User: The target is a BON domain-containing protein from unclassified Rubrivirga.

Target sequence: MSVSAQVLGYGLPHAIRALVERHQVARAKTTSDLSLARRLRDSVRASDLAVKGLTVYVHDGAVSLYGTVPGTTDRERVLSIVTTIPGVRRIVDHLRLADA

Starting nanobody, numbered sequentially along the chain: QVQLVESVGGLVQPGDSLRLSCAASGPTGDISLMAWFRQVPGKEREFVSHIFLSGVPKYADSVEGRFTISRDSAKRTVYLQMNTLAPEDTAAYYCAAWSLDVDDGGSLYSLNSWGQGTLVTVSS

All structures and outcomes here, whether gains, losses or ties, are computed rather than measured.

Does L33Y+D103S make the nanobody stick better?

Advisor: Its Leu33 in CDR1 rests against target Thr83, while Asp103 in CDR3 has no steady partner. The mutant is predicted to bind far worse, with no reliable placement on the target. Tyrosine may crowd Thr83, but the two changes cannot be separated.

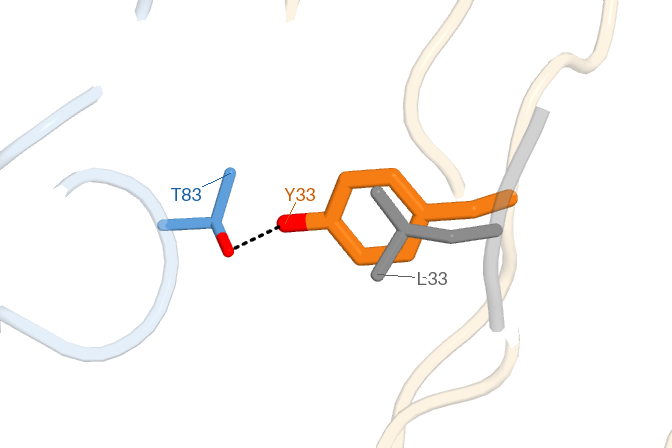
L33Y beside Thr83, with the old side chain gray, the new one orange and target residues blue. Throughout, dashed lines are the polar contacts of just the one model drawn; the discussion ignores those that don't recur across predictions.

User: Does W98V+L108Y, in CDR3, hold on as well as the starting design?

Advisor: Trp98 covers target Thr83, Val88, Arg89 and Ile91, while Leu108 grazes Arg90, Ile91 and Val92. No, it holds on less well in the model. Tyr108 lies against Arg90 and Val92, but Val98 has no steady contact, and the nanobody's Gly105 loses its hydrogen bond to target His94. Valine is probably too small to replace the broad ring.

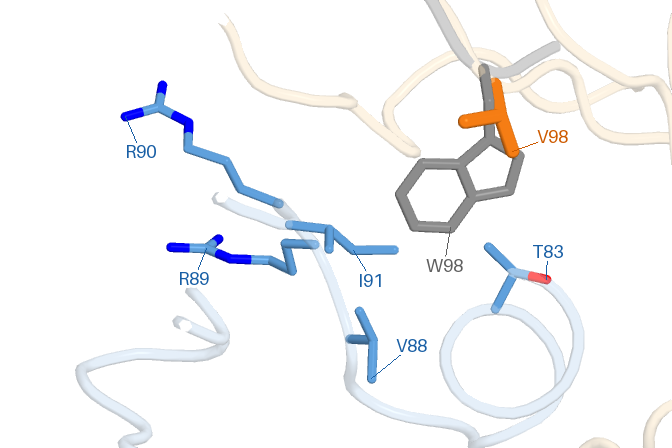
W98V with target Thr83, Val88, Arg89 and Ile91.

User: Is L111A harmful or helpful?

Advisor: Leu111 in CDR3 pairs its backbone with target Arg89 and leans on that residue. The change is predicted to be very harmful, leaving no dependable pose. Alanine can make the same backbone bond, so the larger nonpolar side chain probably matters.

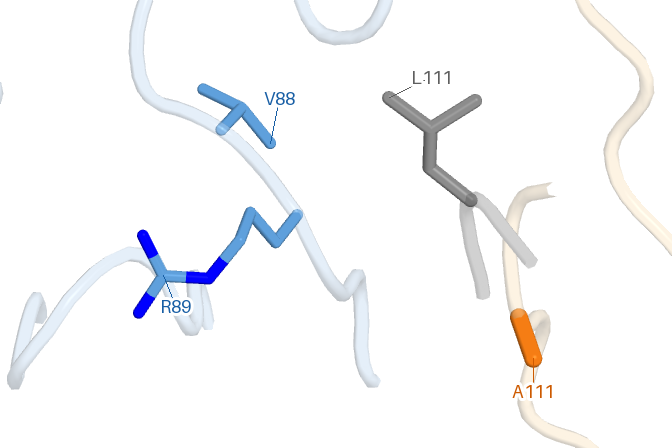
L111A overlaid on the earlier pose, by target Val88 and Arg89.

User: How does F52Y+L108F+L111W compare with the starting design?

Advisor: Phe52 in CDR2 sits on Leu79 and Ser80 of the target's helix, Leu108 skims its strand, and Leu111 holds its Arg89. Predicted affinity falls far short, and the docking is uncertain. Tryptophan might overfill position 111, though any of the changes could contribute.

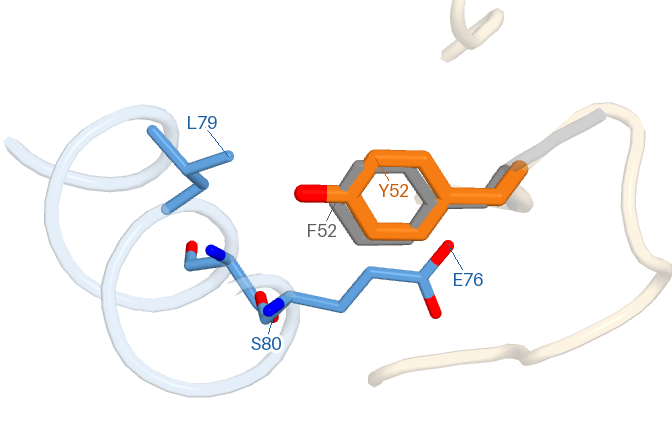
F52Y overlaid on the earlier pose, by target Glu76, Leu79 and Ser80.

User: Is G105L+L108F+Y109F a stronger or weaker binder?

Advisor: In CDR3, Gly105 hydrogen-bonds through its backbone to target His94, and Leu108 brushes the strand. Tyr109 touches target Leu79, Ile91 and Asp93, pairing backbones with Ile91. The prediction is weaker. Phe108 gains packing against Arg90 and Val92, but Leu105 loses the His94 bond and Phe109 loses Asp93. Those losses may outweigh the gain.

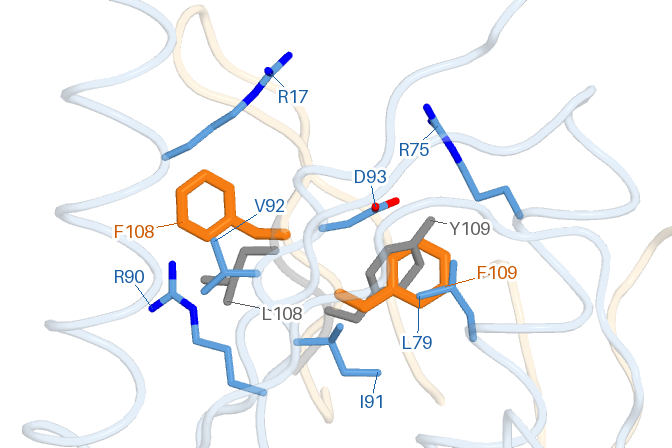
Y109F and L108F with target Leu79 and Arg90 through Asp93.

User: Does G106H+Y109F+L111D improve binding?

Advisor: Gly106 just reaches target Asp93 and His94, while Tyr109 and Leu111 pair with target Ile91 and Arg89. No, modelled binding is much worse, with no trustworthy pose. Despite the nearby arginine, aspartate may be a poor substitute for leucine's nonpolar bulk, although it is not tested alone.

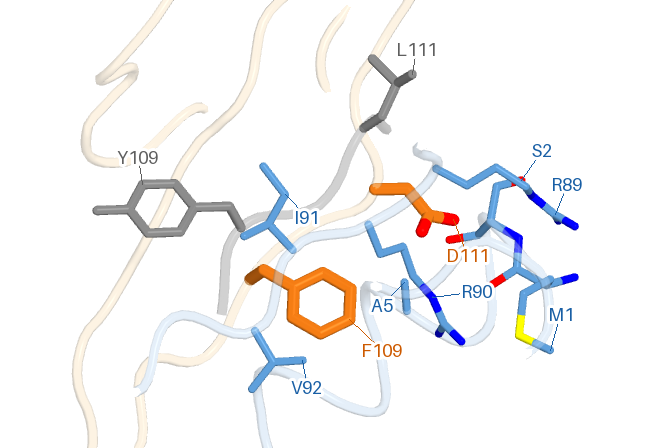
Y109F and L111D with target Arg89, Arg90 and Ile91.

User: Does P57I+Y109L hold on as well as before?

Advisor: Pro57 in CDR2 has no steady contact, and Tyr109 spans target Leu79, Ile91 and Asp93. Yes, it is predicted to hold far better, and becomes the best design so far. Ile57 has no steady partner either, and Leu109 keeps only Ile91, backbone pairing included. Elsewhere, the nanobody's Glu44 meets target Pro86, Lys58 reaches Ile81, and Ser107 adds a hydrogen bond to Asp93. The nanobody may settle more snugly, but neither change can take sole credit.

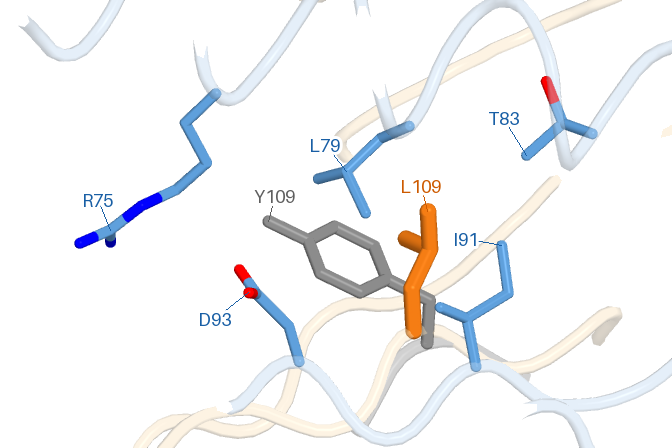
Y109L with target Leu79, Ile91 and Asp93.

User: Is adding W98S+S107H+L108W harmful or helpful?

Advisor: Trp98 covers the target patch around Val88, Ser107 bonds to target Asp93, and Leu108 now rests on target Val92. Very harmful, the prediction suggests, and no convincing pose emerges. Losing the Trp98 ring is a plausible cause, as is crowding from the two larger residues.

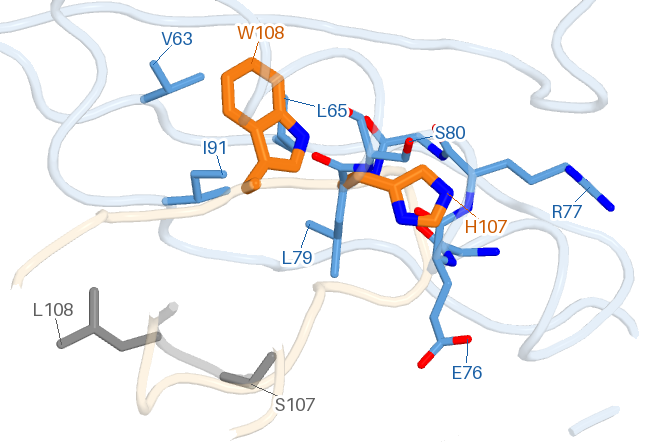
L108W and S107H overlaid on the earlier pose, with target Arg75, Leu79 and Ile91.

User: How does H50K+F52V+L108F compare with the best design so far?

Advisor: His50 in CDR2 hydrogen-bonds to target Ser80 and Thr83, Phe52 covers target Glu76, Leu79 and Ser80, and Leu108 meets target Val92. It falls far below in predicted affinity, without a reliable placement. Replacing both CDR2 rings, one with a flexible charged chain, may undo the fit against the helix.

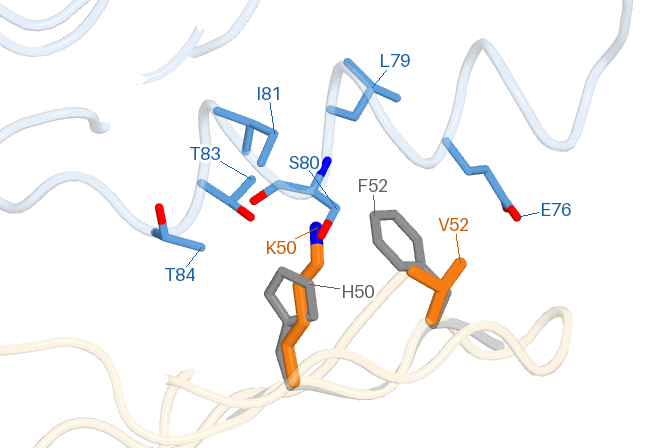
H50K and F52V overlaid on the earlier pose, by target Glu76, Leu79, Ser80 and Thr83.

User: Is V56L stronger or weaker?

Advisor: Val56 in CDR2 touches target Glu76. The mutant is predicted to be stronger and becomes the best design so far. Leu56 reaches both Glu76 and Arg77, although the nanobody's Leu33 leaves target Thr83. The longer side chain probably covers more of these charged residues' nonpolar stems.

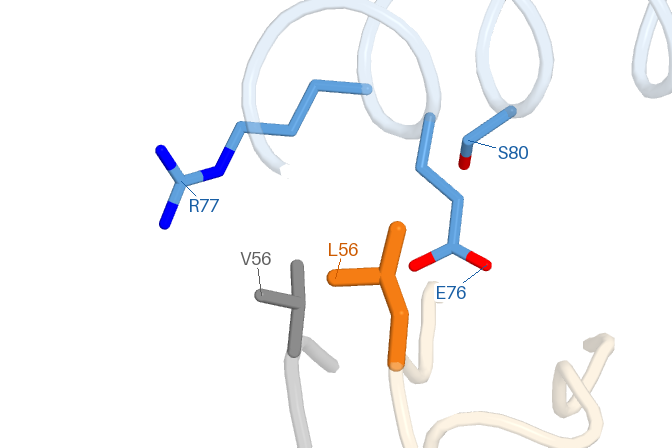
V56L with target Glu76, Arg77 and Ser80.

User: Does G106S+L108F make it stick better?

Advisor: Gly106 grazes target Asp93, and Leu108 lies on target Val92. No, predicted binding stays roughly where it is, so the changes are not kept. Ser106 only brushes target His94, while Phe108 adds Arg90 to Val92. A ring seems to fit here without clear benefit.

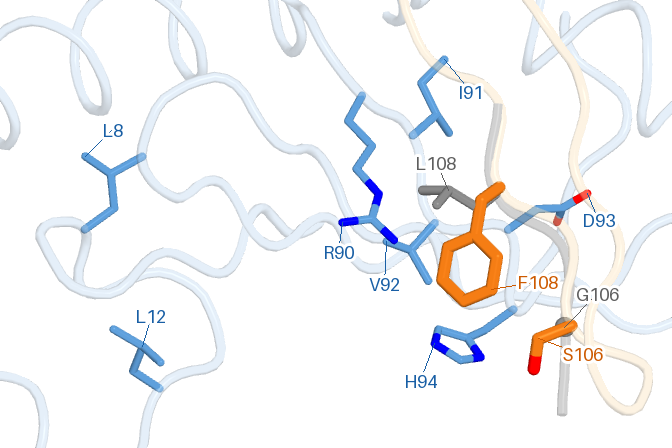
L108F and G106S with target Arg90, Val92 and His94.

User: Does F52W hold on as well as before?

Advisor: Phe52 lies across target Glu76, Leu79 and Ser80. Yes, just as well in the model, so phenylalanine stays. Trp52 keeps the first two contacts and hydrogen-bonds to Ser80, and the nanobody's Leu33 regains target Thr83. The new bond may merely offset the packing it replaces.

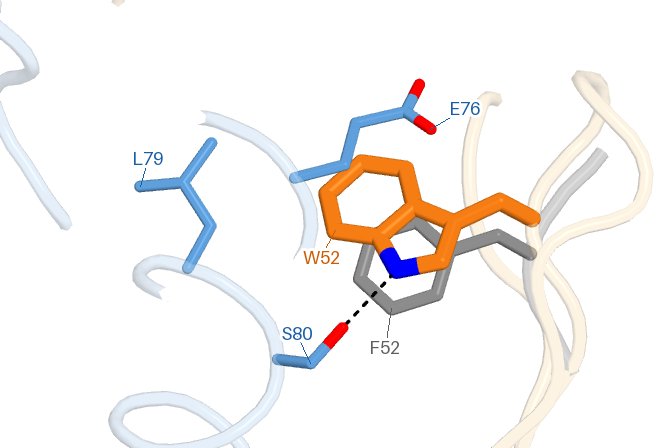
F52W with target Glu76, Leu79 and Ser80.

User: Is D103I+G106I+L108V harmful or helpful?

Advisor: Asp103 has no steady partner, Gly106 skims target Asp93, and Leu108 touches target Val92. Helpful, by prediction, making this the best design so far. Ile106 now sits against target His94, Val108 shifts to Arg90, and Ile103 makes no steady contact. Branched side chains may add packing and steady the loop, but their separate contributions are unknown.

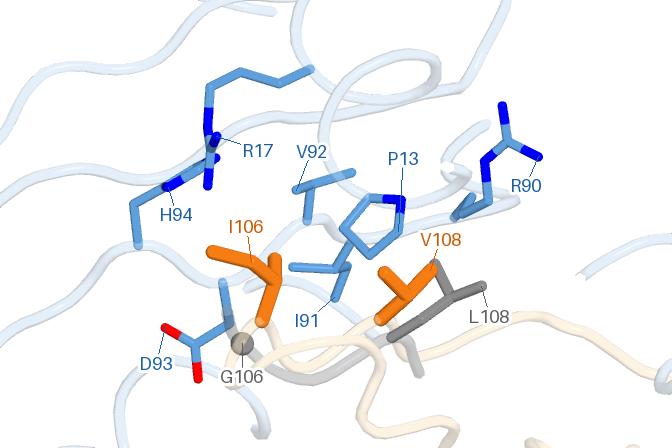
L108V and G106I with target Arg90, Val92 and His94.

User: How does P27A+W98N+S110N compare with that design?

Advisor: Pro27 in CDR1 has no steady contact, Trp98 covers target Thr83, Val88 and Arg89, and Ser110 in CDR3 grazes target Arg89 and Arg90. Predicted affinity is far lower. Asn110 hydrogen-bonds to Arg90 and Leu111 reaches Thr83, but Ala27 and Asn98 have no steady partners, and Leu109 stops packing against target Ile91. Losing tryptophan again looks costly, though it is never replaced alone.

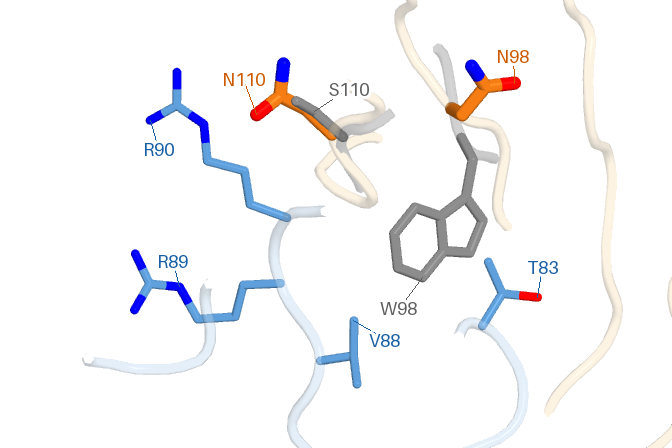
W98N and S110N with target Thr83, Val88, Arg89 and Arg90.

User: Is L109Y+S110D stronger or weaker?

Advisor: Leu109 pairs with and leans on target Ile91, while Ser110 brushes target Arg89 and Arg90. Neither: the prediction is about on par, and the changes are dropped. Tyr109 regains target Leu79, and Asp110 forms a salt bridge with Arg90. Such bridges often pay little because both charges must shed water. The tie also cautions against crediting Leu109 alone for the earlier gain.

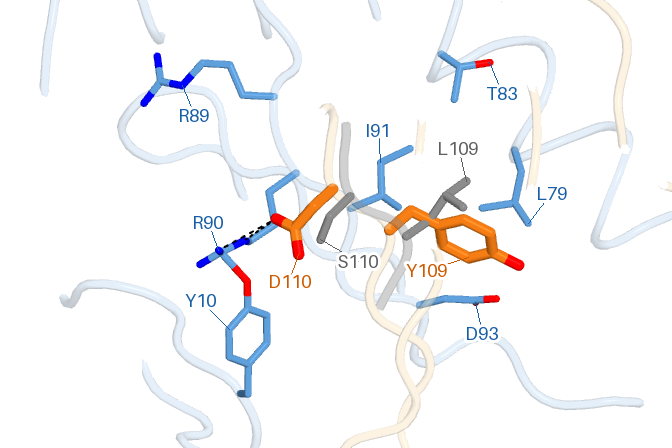
L109Y and S110D with target Leu79, Arg90 and Ile91.

User: Does F52W+D104G improve binding?

Advisor: Phe52 covers target Glu76, Leu79 and Ser80, and Asp104 in CDR3 has no steady contact. No, computed binding is about the same, and neither change is kept. Trp52 again hydrogen-bonds to Ser80, while Gly104 finds no partner, suggesting that position matters little.

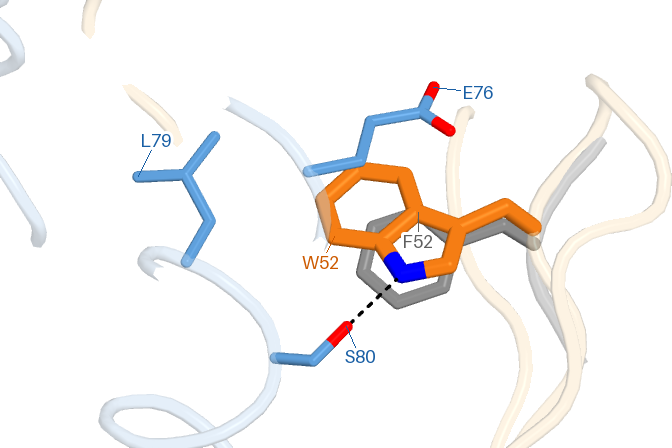
F52W beside target Glu76, Leu79 and Ser80.

User: Does F52L+L111I hold on as well as before?

Advisor: Phe52 rests on the same three helix residues, and Leu111 holds target Arg89. Yes, about equally in the prediction, so the best design so far stands. Ile111 preserves both the backbone pairing and the packing, probably because it resembles leucine. Leu52 keeps only target Glu76, and Leu56 loses target Arg77. The contacts do not explain why this costs so little.

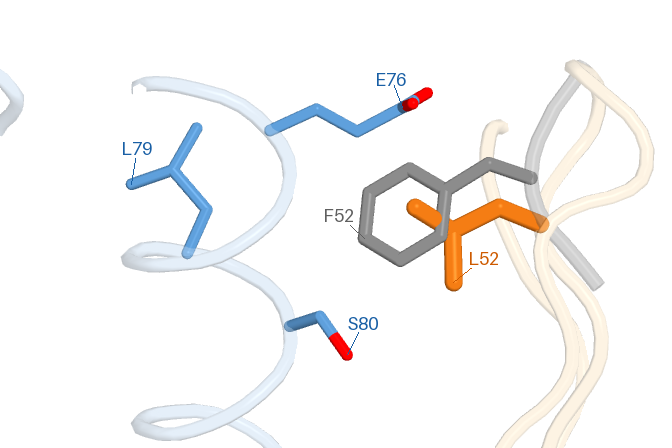
F52L with target Glu76, Leu79 and Ser80.

User: Is S54T harmful or helpful?

Advisor: Ser54 in CDR2 hydrogen-bonds to target Glu76. Neither, according to the prediction, so serine stays. Thr54 keeps the bond and adds some packing against Glu76, suggesting that the extra methyl group contributes little.

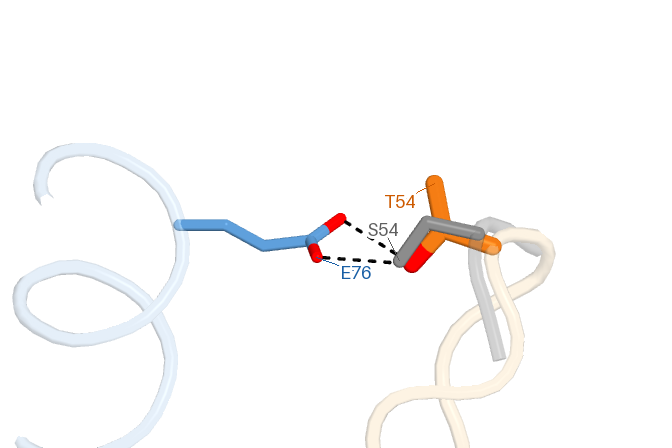
S54T with target Glu76.

User: Which design is best overall, and what does this target want?

Advisor: The best carries V56L+P57I+D103I+G106I+L108V+Y109L and is predicted to bind far better than the start, with a confidently modelled interface.

Final sequence: QVQLVESVGGLVQPGDSLRLSCAASGPTGDISLMAWFRQVPGKEREFVSHIFLSGLIKYADSVEGRFTISRDSAKRTVYLQMNTLAPEDTAAYYCAAWSLDVIDGISVLSLNSWGQGTLVTVSS

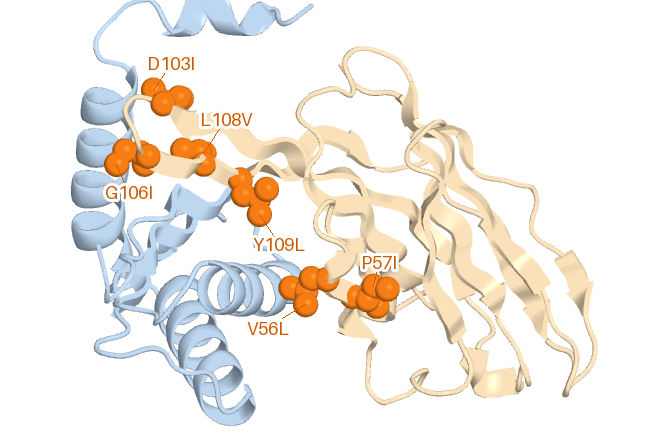
The final complex, with the target pale blue, the nanobody pale orange and changed side chains as orange spheres.

The predictions favor a nanobody that grips both the target's strand and its helix. Along the strand, CDR3 residues Ser107, Leu109 and Leu111 pair backbones with target Asp93, Ile91 and Arg89. Position 111 suits leucine or isoleucine, while 109 accepts leucine or tyrosine. Trp98 supplies a broad ring over target Thr83, Val88 and Arg89, and the branched Ile106 and Val108 meet target His94 and Arg90.

On the helix, the favored design has His50 hydrogen-bonding to target Ser80, a hydroxyl at 54 for Glu76, and Leu56 reaching Glu76 and Arg77. Position 52 accepts phenylalanine, tryptophan or leucine. The nanobody's Phe37, Phe47 and Lys58 also rest on target Thr84.

The predictions argue against shrinking Leu111 to alanine and, less directly, against aspartate or tryptophan there, smaller residues at 98, or replacing His50 and Phe52 together. An extra hydrogen bond or salt bridge is no guarantee of better predicted binding.